# Side-chain swaps in a minibinder against an archaeal helix bundle

The target was a four-helix bundle protein from an archaeon, and the sequence used may be one domain of it.

Target sequence: MQDFKSLLIWKKSFELNKKIYKITKHFPEEEIYGLTSQIRRSSISISSNIAEGCGRKTNKDFSNFLHNSFGSLKELECQILISESLNYISKEELEKIQTEISELTAMIIGLIKKITRTSNS

The site lay mostly along its helices, with aromatic and nonpolar residues (Trp10, Phe14, Tyr21, Ile44) set among small serines and charged side chains. The binder was a 66-residue helical miniprotein.

Starting design: MSAARRARVEDEGIKMFFRIGDELLKEINGGDGEIDPELMEEFLALARAIQDGDREKMAELLEEVQ

Backbone model:
Amino acid sequence: MQDFKSLLIWKKSFELNKKIYKITKHFPEEEIYGLTSQIRRSSISISSNIAEGCGRKTNKDFSNFLHNSFGSLKELECQILISESLNYISKEELEKIQTEISELTAMIIGLIKKITRTSNS
Amino acid sequence: MSAARRARVEDEGIKMFFRIGDELLKEINGGDGEIDPELMEEFLALARAIQDGDREKMAELLEEVQ
């Protein structure tokens, strides 16, 4: 069962994937199998886990996939910090991506809490 | 598989991932919210291959799409 909040979270995560792909095009060639590959895999994992969770029939399965997405978001945040420390992205780019990660994290955590709680009122 | 071929396959796999994701977006935005299960399966299979770094699986999936 899909709901509109899950679709919105997926859309936002997929837009983040596109941004990460574009930004990493400017990374040095020696990172093709290193940081570039790692960061792209982490960002793709975020949206793919949300999408897979949306197709699951139980809230327990859905929550497990959302937790995987959250883990991938933390991985991405670490990788983006490393990228800025190496001067591959600007501080301005870092701050914009961190804001998007923070917003998406809050949405995912809120959804996890909603679907795993029996009392929310 | 050579280093150059691995890079090309991974690049094409990621491009296909975004193409399929854009098609999923069109279904969500333009339809009744119903998602084609075959399209979703393709999205997830390719995403899994990318996450695992499985370039042989990526190459297989790229051929099946065409």
């Amino acid at each position: 069962m899909q709901d509109f909040k899950s679709l919105l979270i997926w859309k936002k995560s997929f837009e983040l994937n596109k941004k990460i792909y574009k930004i990493t095009k400017h990374f040095p060639e020696e990172e093709i199998y290193g940081l570039t590959s790692q960061i792209r895999r982490s960002s793709i994992s975020i949206s793919s886990n949300i999408a897979e969770g949306c197709g699951r029939k139980t809230n327990k399965d859905f929550s497990n996939f959302l937790h995987n997405s959250f883990g991938s978001l933390k991985e991405l945040e670490c990788q983006i910090l490393i990228s800025e420390s190496l001067n591959y992205i600007s501080k301005e780019e870092l701050e914009k991506i961190q804001t998007e990660i923070s917003e998406l994290t809050a949405m995912i955590i809120g959804l996890i809490k909603k679907i795993t709680r029996t009392s929310n009122s | 598989m050579s280093a150059a071929r691995r890079a090309r396959v991974e690049d094409e796999g990621i491009k296909m991932f975004f193409r399929i994701g854009d098609e999923l977006l069109k279904e969500i935005n333009g339809g009744d919210g119903e998602i084609d299960p075959e399209l979703m399966e393709e999205f997830l299979a390719l995403a899994r291959a990318i996450q695992d770094g499985d370039r042989e699986k990526m190459a297989e999936l790229l051929e099946e799409v065409q």

At the start, binder helix 1 ran from the target's loop residue Tyr33 past Phe14 to Trp10, while helix 2 lay against target residues from Ile44 to Glu52. All structures and outcomes here were computed, and none was tested by experiment. Every swap was made in the binder, and each design was compared with the best so far, called the working design.

## Ala3 to Met, Asp11 to Asn, Lys15 to Gln and Ala47 to Leu

Together, these swaps were predicted to diminish binding severely. Ala3 had rested on the target's Tyr33, Asp11 had hydrogen-bonded to its Tyr21, and Lys15 had grazed the same ring. Ala47, in helix 2, had sat just within reach of the target's Ile44 and Ser48, where leucine may have been too bulky. The model could not place the new binder reliably, so no single cause could be identified.

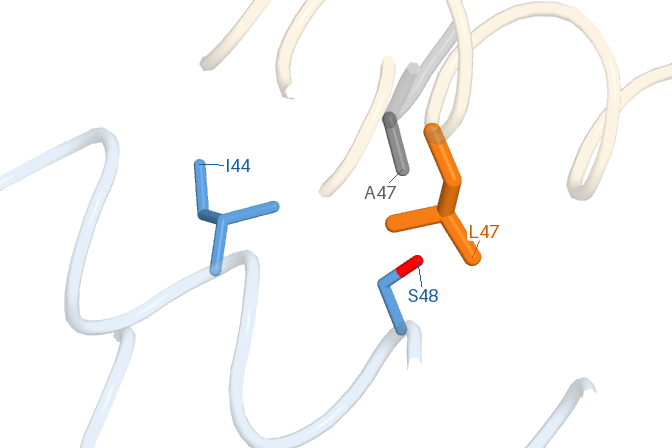
Ala47 to Leu beside target Ile44 and Ser48, with the old side chain gray, the new one orange and target residues blue. In every panel, a dashed line is a polar contact in that particular model; only those that persist from model to model count as bonds in the text.

## Lys57 to Arg

Swapping Lys57 for arginine left predicted affinity about level. This helix 3 position made no lasting contact with the target in either form, and the positive charge was preserved. The starting design remained the working design.

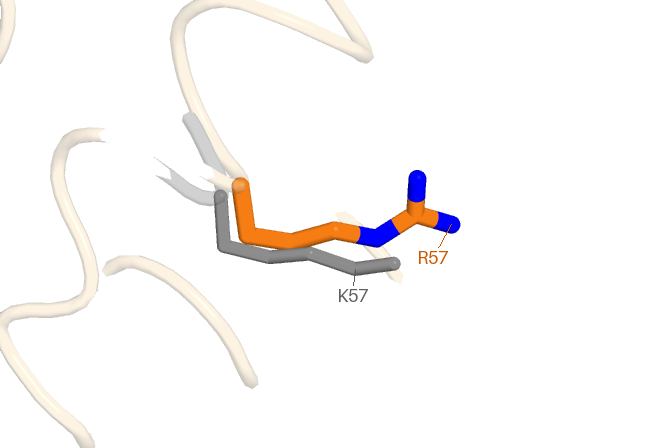
Lys57 to Arg, with no target residue near enough to draw.

## Ala7 to Trp, Glu10 to Asp, Phe17 to Trp and Leu44 to Gln

Predicted affinity fell sharply with this set. Trp7 only brushed the target's Tyr33, which alanine had packed against, and the shorter Asp10 lost the hydrogen bond to target Ser37. Trp17 kept its hold on target Phe14 and Ile44 and extended to Ser47 and Ser48. Gln44 gave up packing on target Ser48 but hydrogen-bonded to the backbone of Ala51. The new contacts evidently did not compensate, although no one swap could be blamed.

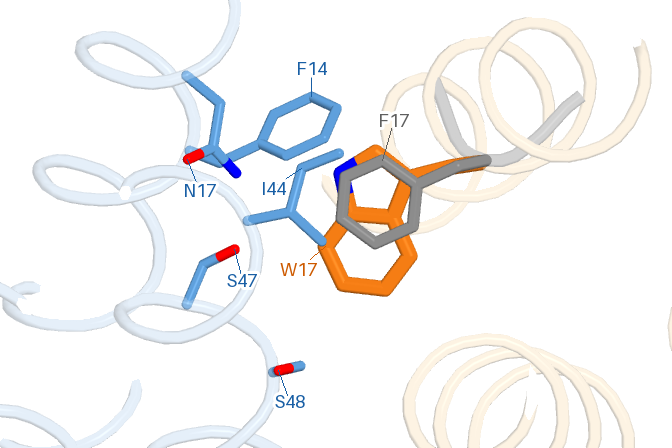
Phe17 to Trp among target Phe14, Asn17, Ile44, Ser47 and Ser48.

## Met40 to Tyr

Tyrosine in place of Met40 brought neither a predicted gain nor a loss. Like methionine, it leaned from helix 2 onto the target's Ala51, and it added hydrogen bonds to the backbone of Ala51 and Gly55. Such bonds often replace ones made with water, which may explain why they earned nothing. Met40 stayed.

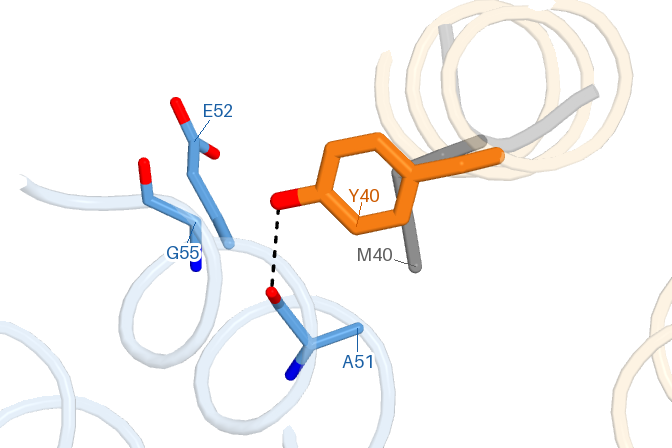
Met40 to Tyr near target Ala51, Glu52 and Gly55.

## Glu10 to Thr, Asp22 to Asn, Phe43 to Tyr and Gln51 to Asn

By the model, this design was about as likely to bind as the working design. Thr10 lost the bond to target Ser37, and Asn22 reduced a salt bridge with target Lys18 to a hydrogen bond. In helix 2, Tyr43 added hydrogen bonds to target Trp10 and Ser47, while Asn51 bonded to Ser45 as well as Ser48. The changes may have cancelled out or each mattered little, and none was kept.

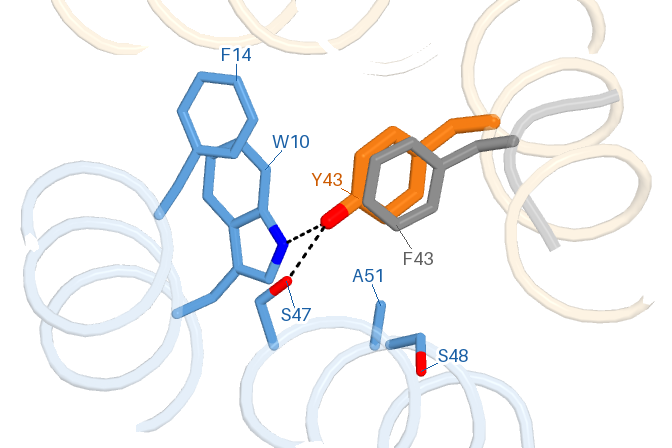
Phe43 to Tyr among target Trp10, Phe14, Ser47, Ser48 and Ala51.

## Leu25 to Tyr

Changing Leu25 to tyrosine was predicted to boost binding. The leucine, in helix 1, had packed against the target's Trp10, Lys11 and Phe14. Tyrosine kept the first two and traded Phe14 for Glu15, to which it also hydrogen-bonded. A ring with a polar tip seemed well suited to a patch where nonpolar surface ended in a carboxylate. This became the working design.

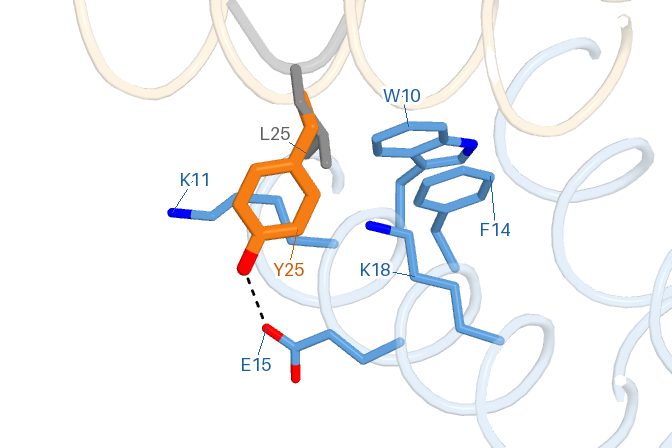
Leu25 to Tyr beside target Trp10, Lys11, Phe14, Glu15 and Lys18.

## Phe17 to Lys

Lysine in place of Phe17 was predicted to destabilize the complex greatly. The phenylalanine had reached from helix 1 to the target's Phe14 and Ile44, and without it the model found no dependable binding arrangement. Burying a charge between these nonpolar residues would be costly, which probably explains the loss.

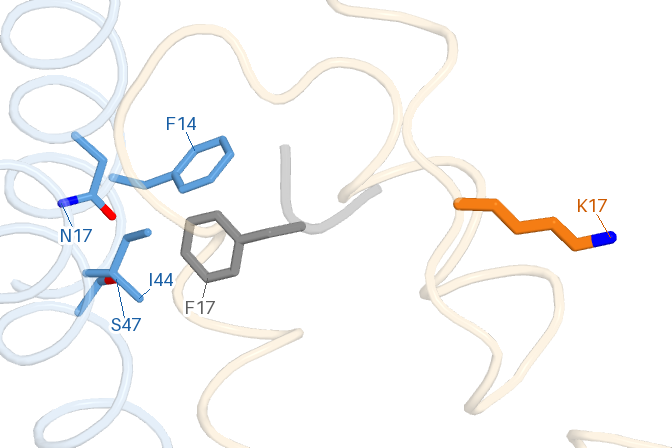
Phe17 to Lys, overlaid on the earlier design's pose, with target Phe14, Asn17, Ile44 and Ser47.

## Phe18 to Lys, Ile35 to Ser, Arg48 to Gln and Gln51 to Arg

This combination gave a large predicted loss. Phe18 had covered the target's Phe14, Asn17, Lys18 and Tyr21, whereas lysine reached only Tyr21. Ser35, in a loop, lost touch with target Gln2, and Gln48 gave up the salt bridge to target Glu52. Arg51 still lay against target Ser45 but no longer hydrogen-bonded to it. With packing and charge pairing both disturbed, this design alone could not separate their costs.

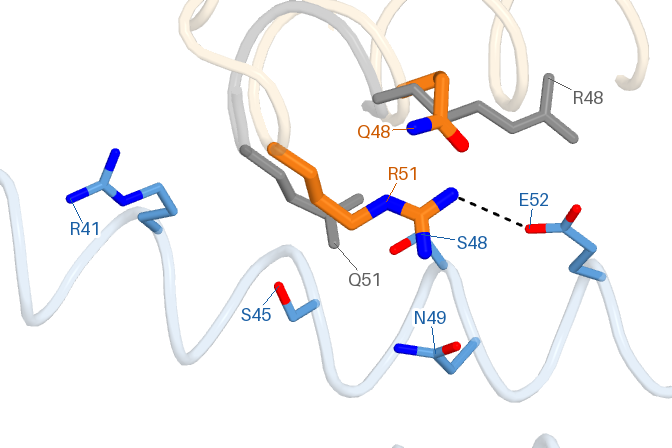
Gln51 to Arg and Arg48 to Gln near target Arg41, Ser45, Ser48, Asn49 and Glu52.

## Phe17 to Tyr

With Phe17 changed to tyrosine, predicted affinity held steady. The ring still packed on the target's Phe14 and Ile44, and the hydroxyl bonded to its Asn17. Set beside the lysine result, this suggested that an uncharged ring was what mattered and that the hydroxyl was merely tolerated. Phe17 was retained.

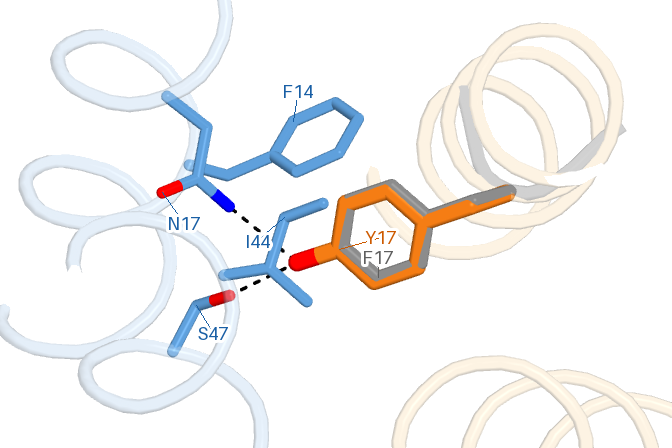
Phe17 to Tyr among target Phe14, Asn17, Ile44 and Ser47.

## Tyr25 to Phe

Predicted affinity fell when Tyr25 became phenylalanine. The ring kept its packing on the target's Trp10, Lys11 and Glu15, but the hydrogen bond to Glu15 was gone. Because these side chains differ only by a hydroxyl, the comparison was good evidence that this bond contributed to tyrosine's advantage. Tyr25 stayed.

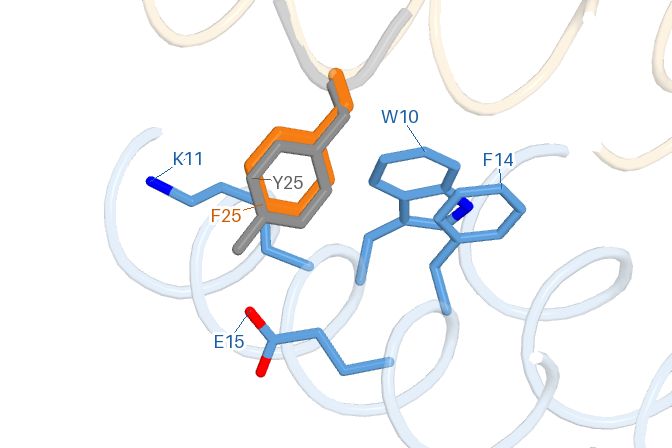
Tyr25 to Phe beside target Trp10, Lys11, Phe14 and Glu15.

## Phe18 to Leu

Replacing Phe18 with leucine was predicted to stabilize the complex. Leucine touched the same target residues, Phe14, Asn17, Lys18 and Tyr21, so its own contacts did not explain the gain. Farther along helix 1, Ala3, Glu10 and Asp11 formed hydrogen bonds to target Tyr33, Ser37 and Tyr21, respectively, although binder Phe17 slipped off target Phe14. The smaller side chain may have let the helix settle better. Leu18 joined Tyr25 in the working design.

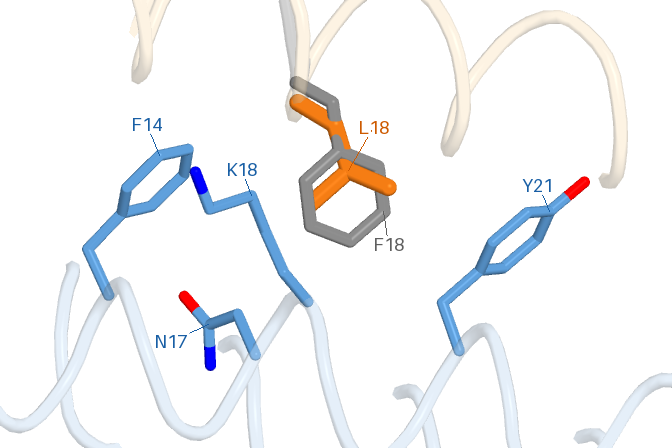
Phe18 to Leu against target Phe14, Asn17, Lys18 and Tyr21.

## Glu10 to Leu, Asp22 to Glu, Leu24 to Arg and Arg55 to Ile

These swaps made the design less likely to bind, by the model. Leu10 packed on the target's Tyr33 but forfeited glutamate's hydrogen bond to Ser37 and salt bridge to Arg41. Glu22 preserved the pairing with target Lys18, and Arg24 still lay on target Trp10, though it brought a charge there. Ile55 removed a positive charge from beside target Arg41. Any relief from that repulsion was apparently outweighed by the other changes.

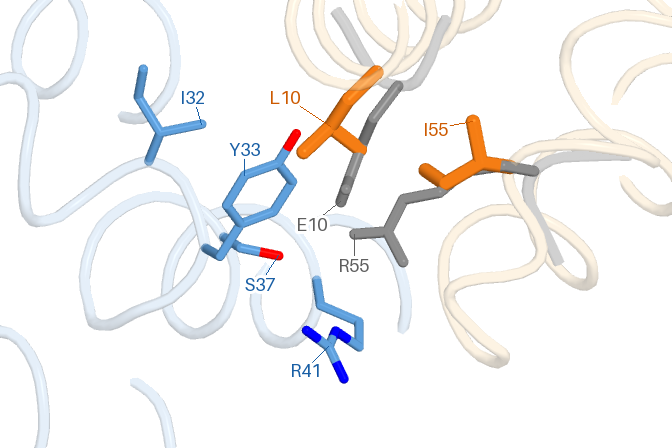
Glu10 to Leu and Arg55 to Ile near target Ile32, Tyr33, Ser37 and Arg41.

## Arg48 to Gln

On its own, the swap of Arg48 to glutamine was predicted to diminish binding greatly. Arginine had formed a salt bridge from helix 2 to the target's Glu52, and the shorter, neutral glutamine found no stable partner. That charge pair therefore appeared important, and its removal could have accounted for much of the earlier predicted loss involving Gln48. Arg48 stayed.

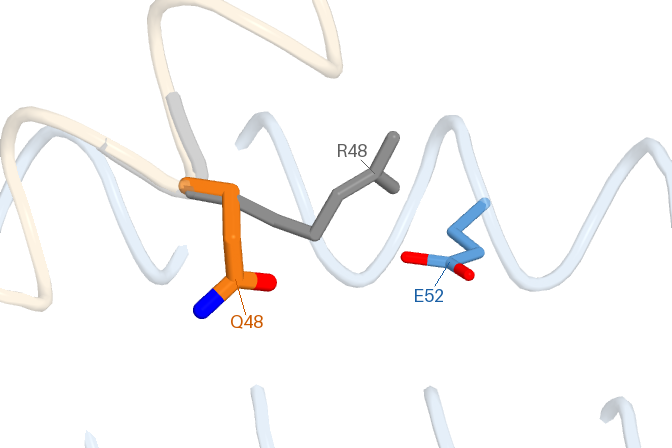
Arg48 to Gln opposite target Glu52.

## Gly53 to Glu

Glutamate in place of Gly53 made no appreciable difference to predicted binding. This loop glycine had hardly reached the target's Arg41, while glutamate packed against it and formed a salt bridge. Meanwhile, a backbone hydrogen bond with Arg41 shifted from binder Ile50 to Gln51. Unlike the pair at position 48, this salt bridge showed no clear worth, and the working design was unchanged.

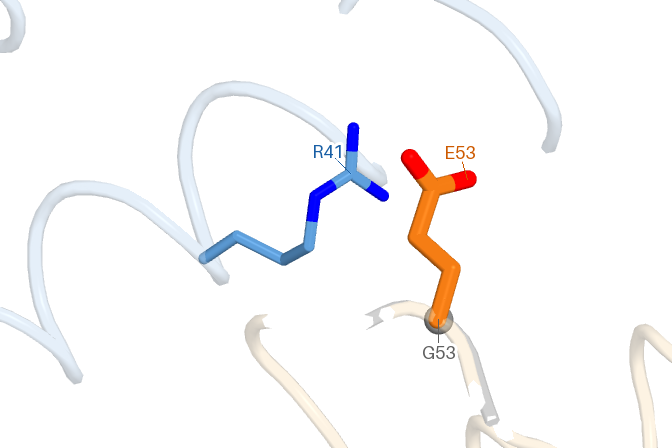
Gly53 to Glu beside target Arg41.

## Met16 to Leu, Gln51 to Thr, Gly53 to Glu and Arg55 to Ala

Predicted affinity rose with this group of swaps. Position 16 stayed clear of the target, and Thr51 packed on target Ser45 without glutamine's hydrogen bond. Glu53 again paired with target Arg41, while Ala55 removed the like charge nearby. Making the surface opposite Arg41 more negative was a plausible source of the gain. However, Glu53 alone had not helped and the others were not tried singly, so the credit belonged to the group. All four entered the working design.

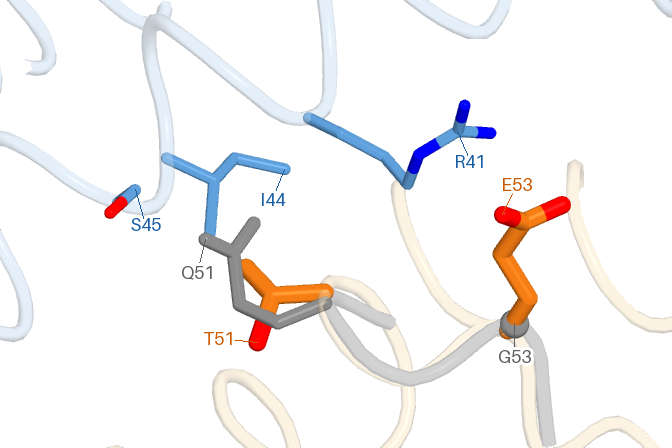
Gln51 to Thr and Gly53 to Glu near target Arg41, Ile44 and Ser45.

## Arg6 to Tyr, Leu18 to His, Gly21 to Ile and Asn29 to Gln

The outcome of these swaps was a predicted loss. Tyr6 gained packing on the target's Tyr33, and Ile21 pressed on its Phe14, which glycine had only skimmed. His18 lost leucine's contact with Phe14, and Gln29 lost the hydrogen bond to target Lys11. Binder Asp11 also came away from target Tyr21 and Arg40. Added bulk may have shifted helix 1, but the swaps could not be judged individually.

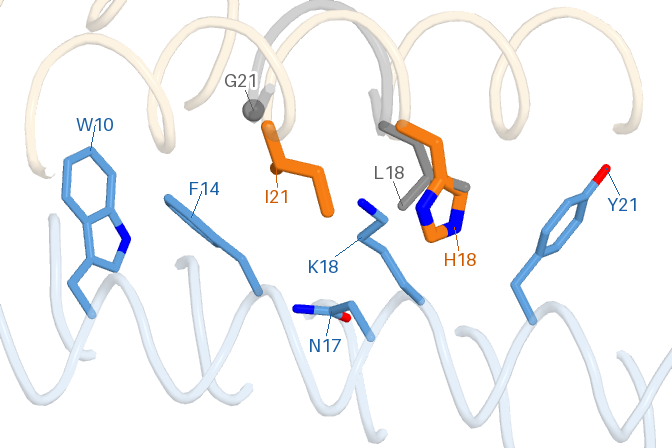
Leu18 to His and Gly21 to Ile beside target Trp10, Phe14, Asn17, Lys18 and Tyr21.

## Arg5 to Glu

Turning Arg5 into glutamate left the prediction essentially unchanged. Neither side chain, near the start of helix 1, engaged the target consistently, which probably explains why even a charge reversal was tolerated. Arg5 was kept.

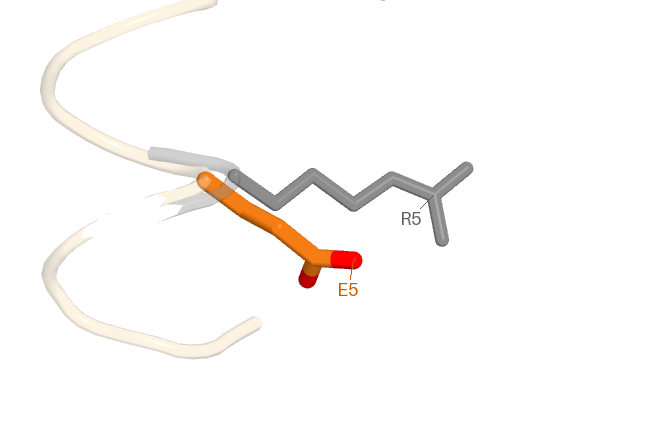
Arg5 to Glu, with no target residue close enough to show.

## Phe17 to Tyr, Asp22 to Asn, Phe43 to Met and Glu53 to Gly

Predicted binding was much the same after these swaps. Tyr17 regained packing on the target's Phe14 and hydrogen-bonded to its Asn17 and Ser47. Met43 kept only Trp10 of phenylalanine's target partners, losing Phe14 and Ala51. Asn22 and Gly53 gave up the salt bridges to target Lys18 and Arg41. Those bridges seemed dispensable, unless Tyr17 made up for them. The working design stood.

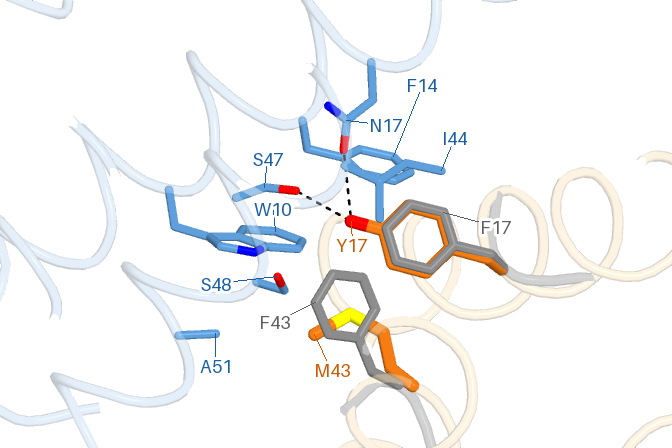
Phe17 to Tyr and Phe43 to Met among target Trp10, Phe14, Asn17, Ile44, Ser47, Ser48 and Ala51.

## Leu24 to Ile

Exchanging Leu24 for isoleucine neither raised nor lowered predicted affinity noticeably. Both packed from helix 1 onto the target's Trp10, suggesting that either branched nonpolar shape could cover that ring. Leu24 remained.

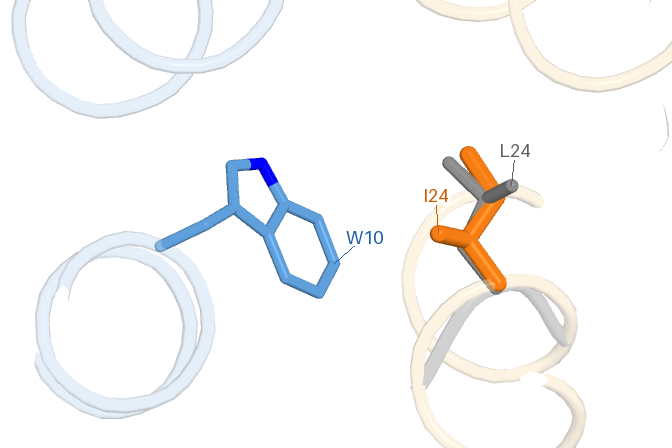
Leu24 to Ile against target Trp10.

## The best design and what the target wants

The best design carried Met16 to Leu, Phe18 to Leu, Leu25 to Tyr, Gln51 to Thr, Gly53 to Glu and Arg55 to Ala. Its interface was modelled with confidence, and its predicted binding was far better than that of the starting design.

Final design: MSAARRARVEDEGIKLFLRIGDELYKEINGGDGEIDPELMEEFLALARAITDEDAEKMAELLEEVQ

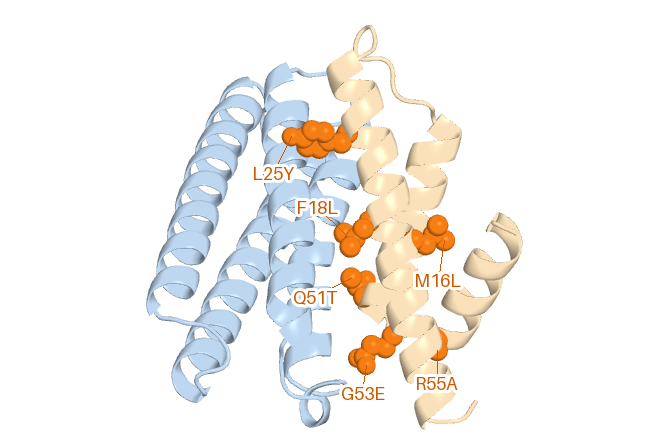
The final complex, with the target pale blue, the binder pale orange and side chains that differ from the start as orange spheres.

The predictions favored a nonpolar core over the target's Trp10, Phe14, Tyr21 and Ile44. In the binder, that meant phenylalanine or tyrosine at 17, leucine in preference to phenylalanine at 18, and leucine or isoleucine at 24. Ile14, Ile28, Phe43 and Ile50 completed the packing, though none was tested alone.

Among the polar contacts, the clearest support was for tyrosine at binder position 25, bonded to target Glu15, and arginine at 48, paired with target Glu52. The predictions also favored Leu16, Thr51, Glu53 and Ala55, but only as a set. Extra polar bonds from positions 17, 40 or 53 brought no predicted gain by themselves, and the noncontacting positions 5 and 57 tolerated the swaps tried.

Above all, the predictions argued against lysine at binder position 17, against neutralizing Arg48 and against removing the hydroxyl of Tyr25. More tentatively, since the evidence came from combined swaps, they discouraged lysine or histidine at 18 and bulky replacements for the small residues at 7, 21 and 47.